The target is a HicA family toxin from a type II toxin-antitoxin system of Streptomyces. Its binding site spans strands, neighbouring loops and a helix, with an exposed phenylalanine among polar and charged side chains. All structures and outcomes here are computed, with each change judged by a model's rating of the predicted interface rather than by measurement.

Target sequence: MAGEVSRLLRELRRAGAHIERTPGGHWRVSHPQANRLVFLACTPSGSRWKANRITELRHAGIPVNET

Starting binder, an 88-residue miniprotein: SGSDDAIIDQLEDLVDDPVAFGEYIHNLIKNGEIPAGGAASSSSGSSSSSARRLARATKKVYKKLKKKIAKLDLPKEVRAYLDAVAAS

This is the structural model for those sequences.
Amino acid sequence: MAGEVSRLLRELRRAGAHIERTPGGHWRVSHPQANRLVFLACTPSGSRWKANRITELRHAGIPVNET
Amino acid sequence: SGSDDAIIDQLEDLVDDPVAFGEYIHNLIKNGEIPAGGAASSSSGSSSSSARRLARATKKVYKKLKKKIAKLDLPKEVRAYLDAVAAS
């Protein structure tokens, strides 16, 4: 889980995303070419967390290679 | 739709982060995903089912965050929307 989040954050930064920590334990992800924020939990749970976040990132216009 | 499902899942993931929840709602309002009027909650049944699904999910999460969110200085349009969905 933690390794997956770190890997996803690294990919997002490589794609030009801006990433900031929130007070409540999330990473706030924005991108200059996207018009929607996406929040990633620092310690995500559940089997669908990654698929759901990747879907939202792509809908926001942020390129993501992870599947 | 798949986009609606992802937004609702994001809302549910923010149940432990009232600051992020408020920011996410504000961003949805600015993007036009949530009508800025604040009246969309109960009377918005005339629009799309997506708006109704979003309002229901927002209400569910807001009920869990209500005490924590009362302490925050949220933008007025966010507070108005949250009050409206809570009343519906």
């Amino acid at each position: 889980m933690a390794g997956e989040v770190s890997r996803l954050l690294r990919e997002l930064r490589r794609a030009g995303a801006h990433i900031e920590r929130t007070p409540g334990g999330h990473w706030r992800v924005s991108h200059p070419q996207a018009n929607r924020l996406v929040f990633l939990a620092c310690t995500p749970s559940g089997s669908r967390w990654k698929a759901n976040r990747i879907t939202e990132l792509r809908h926001a216009g942020i390129p993501v290679n992870e599947t | 739709s798949g986009s609606d499902d992802a937004i609702i899942d994001q809302l549910e993931d923010l149940v432990d982060d009232p600051v992020a929840f408020g920011e996410y709602i504000h961003n949805l309002i600015k993007n036009g995903e949530i009508p800025a009027g604040g009246a969309a909650s109960s009377s918005s049944g005339s629009s799309s089912s997506s708006a109704r699904r979003l309002a229901r999910a927002t209400k569910k999460v807001y009920k869990k965050l209500k005490k924590k969110i009362a302490k925050l200085d949220l933008p007025k349009e966010v507070r108005a929307y949250l009050d409206a969905v809570a009343a519906s």

Each mutant carries replacements in the binder and is compared with the incumbent, the best design so far.

What does p.Asp13Tyr + p.Tyr24Lys + p.Asn27Phe do to the starting design? It ranks far worse, and the model cannot place it reliably. In the incumbent, Asp13 forms a salt bridge with target Arg53, Tyr24 lies against target Phe39 and hydrogen-bonds to target Glu56, and Asn27 bonds to the backbone of target Leu37. Any of these could be the costly change.

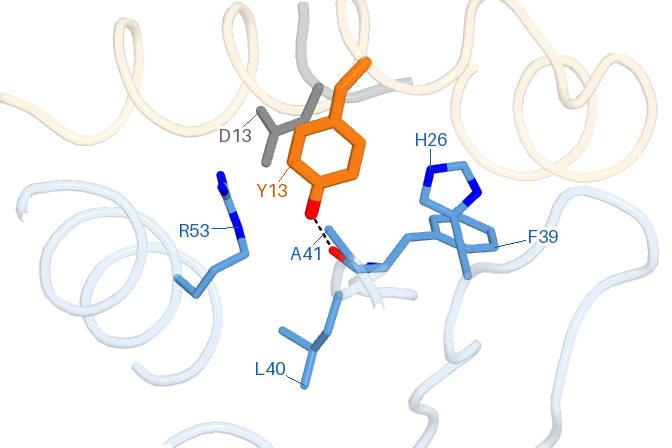
Position 13 in p.Asp13Tyr, with the old side chain gray, the new one orange, and target residues including His26, Phe39 and Arg53 blue. Here and below, any dashes link polar atoms that lie close in one sampled model; only those that persist from model to model count as bonds in the text.

How does p.Asp16Glu + p.Asp17Asn + p.Glu33His fare? Computed binding is essentially unchanged. Glu16 makes no lasting contact. In the loop after helix 1, Asn17 gives up a hydrogen bond to target Thr22 but gains one to the backbone of target Pro23. His33 trades a salt bridge with target Arg36 for hydrogen bonds to target Asn35. The exchanges may cancel, and the incumbent stays.

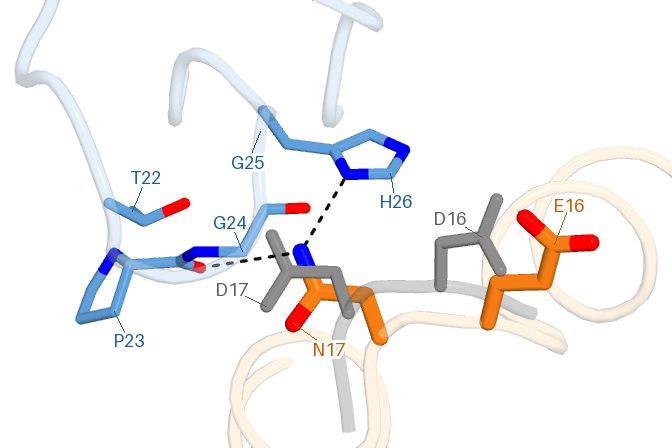
p.Asp17Asn and p.Asp16Glu beside target residues Thr22 through His26.

Would p.Ala6Gln + p.Val19Pro + p.Tyr24His help or hurt? It is expected to hurt. Gln6 adds contacts with target Asn52 and Arg53, but in helix 2, Pro19 lacks valine's contact with target Pro23. His24 still meets target Phe39 yet no longer bonds to target Glu56, perhaps because it is shorter than tyrosine.

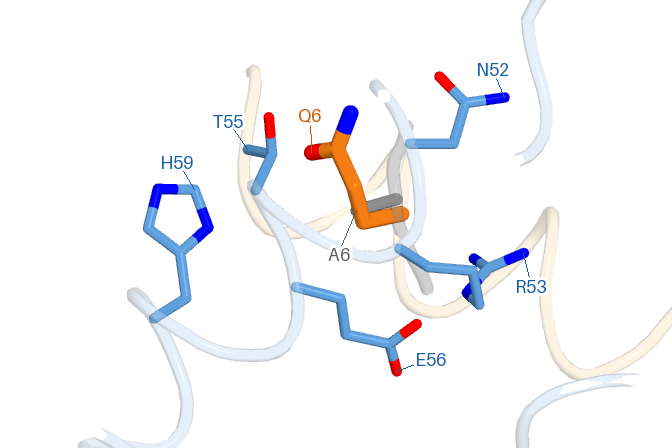
p.Ala6Gln with target Asn52, Arg53, Thr55, Glu56 and His59.

Where does p.Gln10His + p.Ala20Leu rank? Far below the incumbent. His10 preserves glutamine's contacts, including the hydrogen bond to the backbone of target Phe39. Leu20 extends beyond that ring to target Thr22 and His26, while binder Asp17 loses its bonds to target Thr22 and Gly24. The leucine may crowd the loop, though histidine could also contribute.

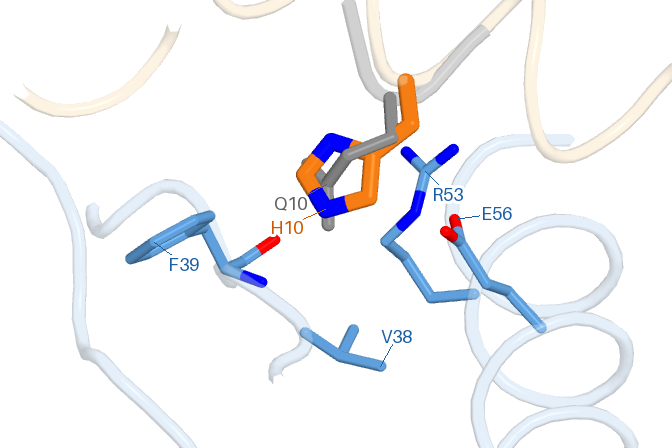
p.Gln10His with target Val38, Phe39, Arg53 and Glu56.

What comes of p.Gly2Ser + p.Asn27Ser + p.Asp83Lys? This mutant is more likely to bind, by the model, and becomes the incumbent. Ser27, in helix 2, keeps asparagine's contacts with target Arg36 and Leu37, including the backbone hydrogen bond. Positions 2 and 83 have no persistent contact before or after, so the interface offers no clear explanation for the gain.

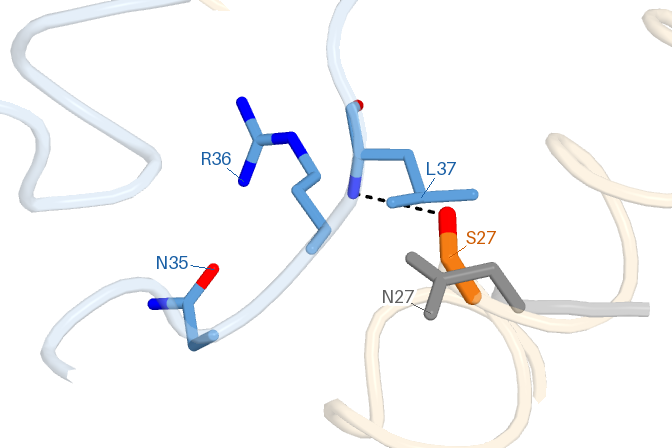
p.Asn27Ser next to target Asn35, Arg36 and Leu37.

What happens with p.Gln10Lys + p.Asp13Glu + p.Leu14Glu? Computed binding falls steeply, and no dependable complex emerges. Gln10 had bonded to the backbone of target Phe39, Asp13 to target His26, and Leu14 had covered both rings. Burying a carboxylate in leucine's place is probably costly, as is putting lysine near target Arg53.

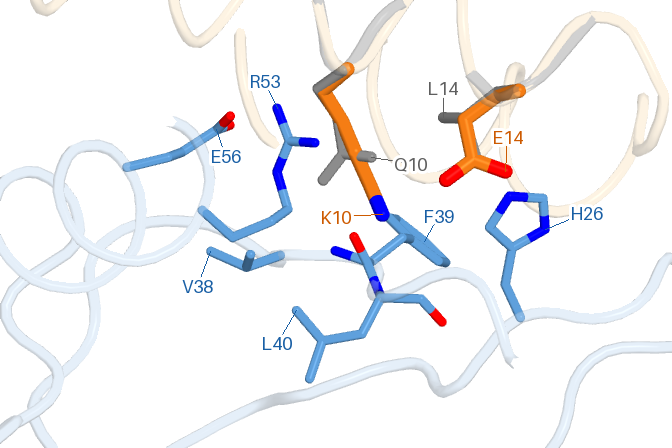
p.Gln10Lys and p.Leu14Glu, laid onto the earlier design's pose, with target residues including His26, Phe39 and Arg53.

How does p.Leu14Gly + p.Ala20Leu compare? It is far inferior by the score, and its placement is uncertain. Both original residues touch target Phe39. Glycine removes nonpolar surface and tends to loosen helices, and extra bulk at position 20 apparently cannot compensate. Both mutants with Leu20 have fared badly, though neither isolates it.

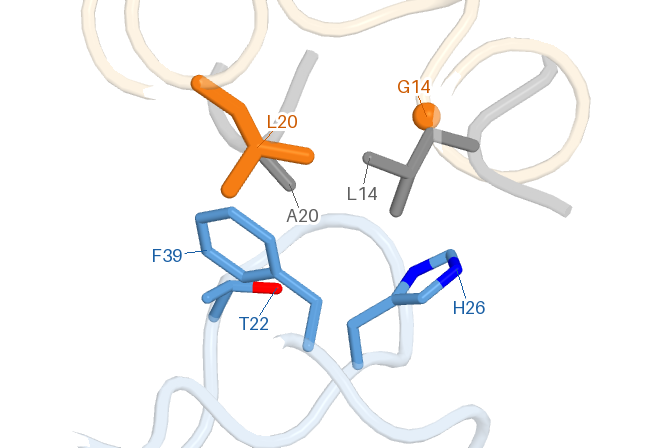
p.Ala20Leu and p.Leu14Gly around target Thr22, His26 and Phe39.

What is the effect of p.Asp9Glu + p.Asp17Asn? The mutant ranks worse. Glu9, in helix 1, keeps the salt bridge to target Arg53 but drops the hydrogen bond to target Asn52. Asn17 again exchanges target Thr22 for Pro23. Since Asn17 appeared earlier without a net penalty, the longer acid at position 9 is a suspect, although the accompanying residues differ.

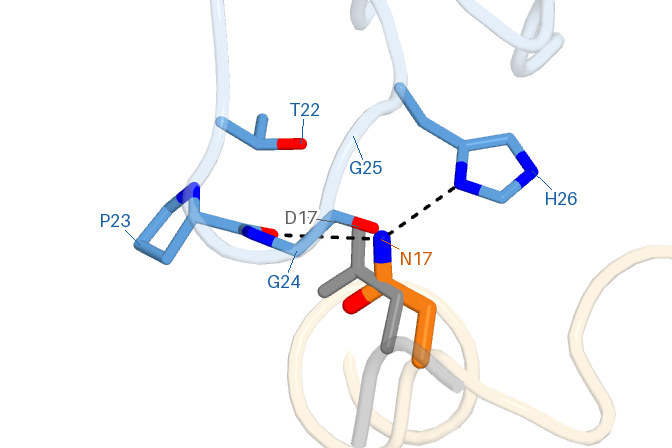
p.Asp17Asn alongside target residues Thr22 through His26.

Which way does p.Ile7Glu + p.Asp16Arg move the prediction? Computed binding goes up, and both replacements are carried forward. Ile7 only grazed the target, whereas Glu7 forms a salt bridge with target Arg36, despite sitting near the like charge of target Glu56. Arg16 reaches target His26, which aspartate did not. Either new contact could account for the gain.

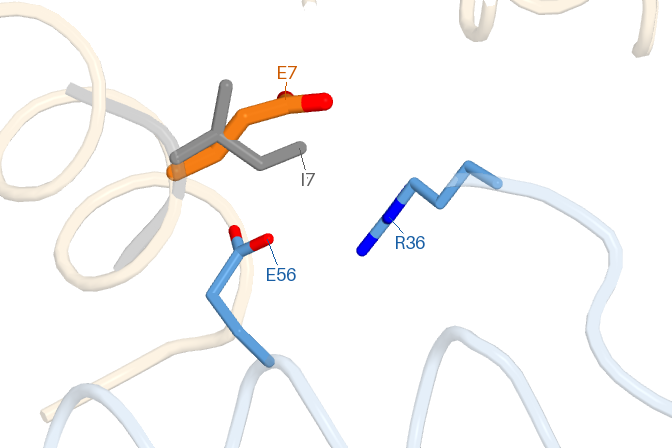
p.Ile7Glu with target Arg36 and Glu56.

What about p.Leu14Met + p.Arg16Ile? It is less likely to bind, by the model. Met14 touches target His26 and Phe39 just as leucine does, but the shorter, branched Ile16 only brushes His26. Binder Gln10 also stops resting against target Phe39. Lost reach at position 16 is a plausible cause, as is methionine's greater flexibility.

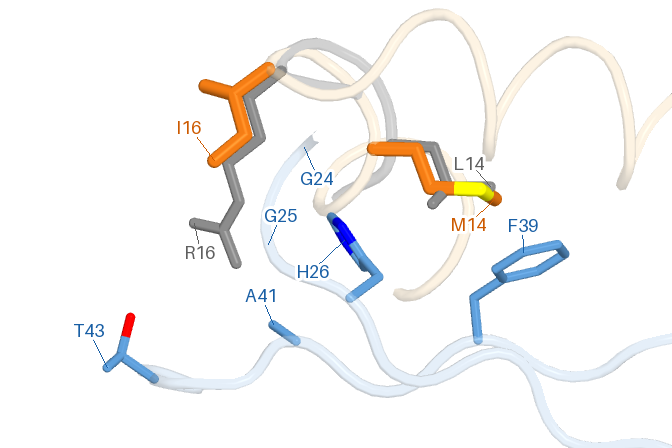
p.Leu14Met and p.Arg16Ile with target residues including Gly24, His26 and Phe39.

How is p.Ser2Asp + p.Val19Met judged? It ranks level with the incumbent, which stays. Position 2 skims target Thr55 with either side chain, and Met19 gives up valine's contact with target Pro23. Both positions therefore look peripheral, suggesting that the earlier Pro19 mutant suffered from more than that lost contact.

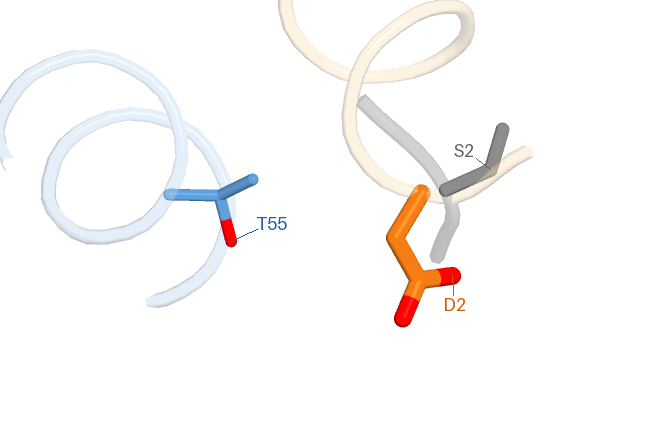
p.Ser2Asp near target Thr55.

What follows from p.Asp17Ser + p.Tyr24Met? It is expected to hurt badly, and the model finds no convincing arrangement. Serine probably cannot span Asp17's hydrogen bonds to target Thr22, Gly24 and His26. Methionine lacks both the ring that Tyr24 sets against target Phe39 and the hydroxyl it offers target Glu56. The two effects cannot be separated.

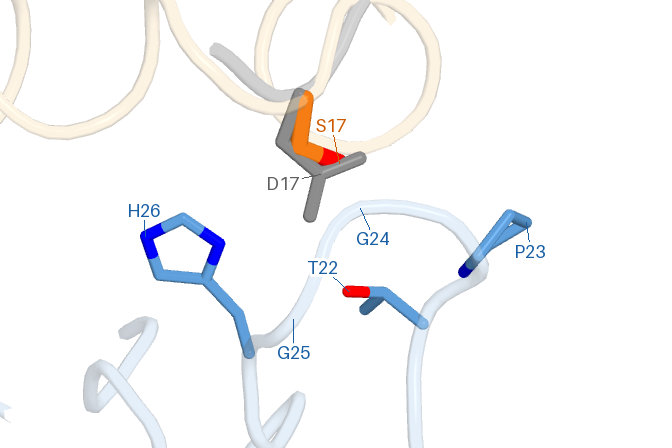
p.Asp17Ser, laid onto the earlier design's pose, with target residues Thr22 through His26.

Where does p.Ser3Leu + p.Val15Ala land? It is superior by the score and takes over as the incumbent. Near the start of helix 1, Leu3 touches target His59 as serine did, but presumably offers the ring more nonpolar surface. Binder Glu33 gains a hydrogen bond to that histidine too. Position 15 stays off the interface, although alanine may contribute by stabilizing the helix.

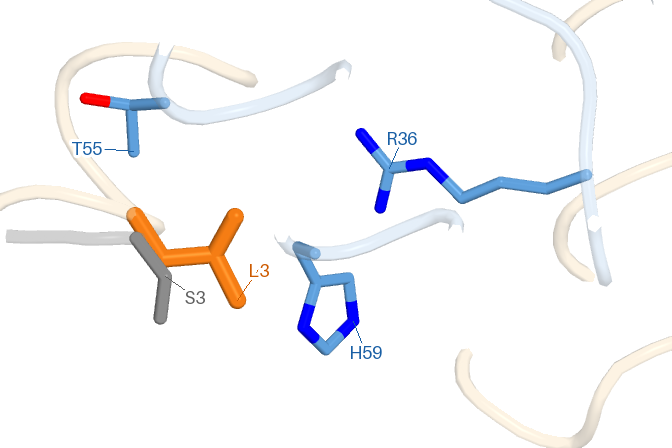
p.Ser3Leu with target Arg36, Thr55 and His59.

What does the model make of p.Ser2Leu + p.Asp13Gly + p.Asp17Asn? Computed binding drops sharply, and the binder shifts on the target. Leu2 makes no lasting contact, Gly13 loses the hydrogen bond to target His26, and Asn17 holds only the backbone of target Gly24. Asn17 kept its bond to His26 in earlier mutants, so removing Asp13 may be what loosens this region.

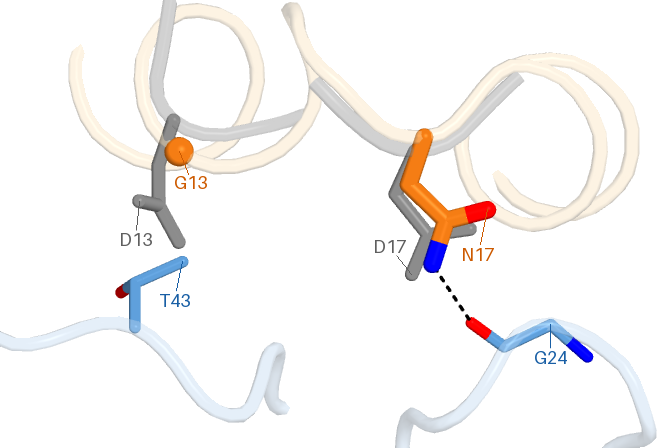
p.Asp17Asn and p.Asp13Gly, with the old binder laid onto the new pose, and target Gly24 and Thr43.

How does p.Leu3Tyr + p.Ala20Thr turn out? It ranks worse. Tyr3 touches more of the target helix and hydrogen-bonds to target Arg36. Thr20 still meets target Phe39, but binder Leu14 loses that ring and binder Arg16 loses target His26. As with leucine, added bulk at position 20 may disturb its neighbours, though tyrosine could be responsible instead.

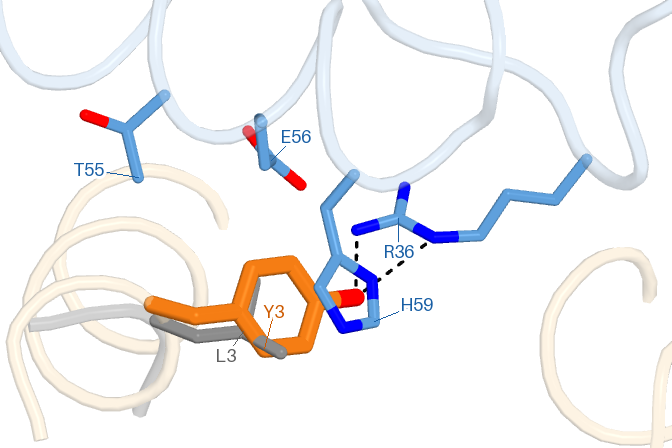
p.Leu3Tyr with target Arg36, Thr55, Glu56 and His59.

And what of p.Ser2Glu + p.Asp13Phe? This mutant is much less likely to bind, by the model. Glu2 remains marginal. Phe13 spreads over target His26, Phe39, Leu40 and Ala41 but cannot make aspartate's hydrogen bond, and binder Leu14 and Arg16 both lose contact with target His26. An acid at position 2 was tolerated before, so phenylalanine is the likelier cause.

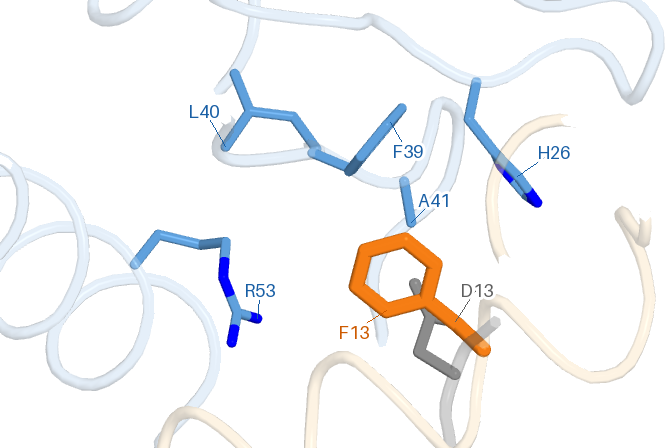
p.Asp13Phe with target His26, Phe39, Leu40, Ala41 and Arg53.

The best design overall carries p.Gly2Ser + p.Ser3Leu + p.Ile7Glu + p.Val15Ala + p.Asp16Arg + p.Asn27Ser + p.Asp83Lys. It ranks far above the start, and its interface is predicted with confidence.

Final sequence: SSLDDAEIDQLEDLARDPVAFGEYIHSLIKNGEIPAGGAASSSSGSSSSSARRLARATKKVYKKLKKKIAKLDLPKEVRAYLKAVAAS

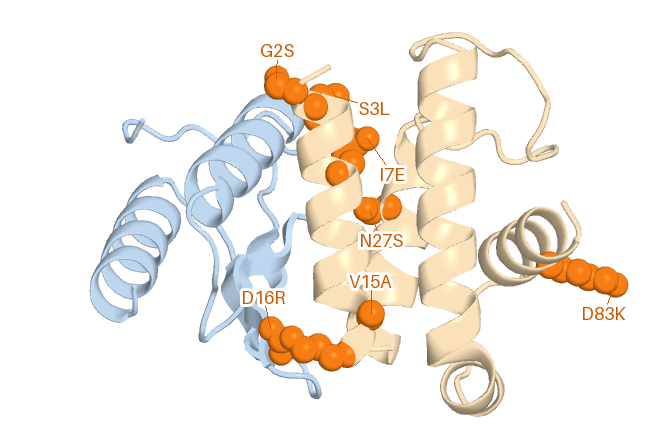
The whole final complex, with the target pale blue, the binder pale orange and side chains that differ from the start as orange spheres.

The predictions favor a closely fitted core around target Phe39 and His26, though no replacement was tested alone. On the binder, that means Gln10 to bond to the target's backbone, nonpolar Leu14 across both rings, small Ala20, and Tyr24 to link target Phe39 with Glu56. Short acids suit binder positions 13 and 17, which hydrogen-bond to target His26, with asparagine tolerated at 17 in only one combination.

Around this core, the model prefers acids facing the target's arginines: Asp9 for Arg53, Glu7 and Glu33 for Arg36, and Glu23 (never varied) for Arg28. The better-ranked designs also place Leu3 against target His59, a long Arg16 by target His26, and a small polar Ser27 at the backbone of target Leu37. Binder positions 2 and 19 appear more forgiving. The predictions argue against enlarging Ala20, replacing Asp13 or Tyr24, and putting a charge or glycine at position 14, even when a bulkier side chain would touch more of the target.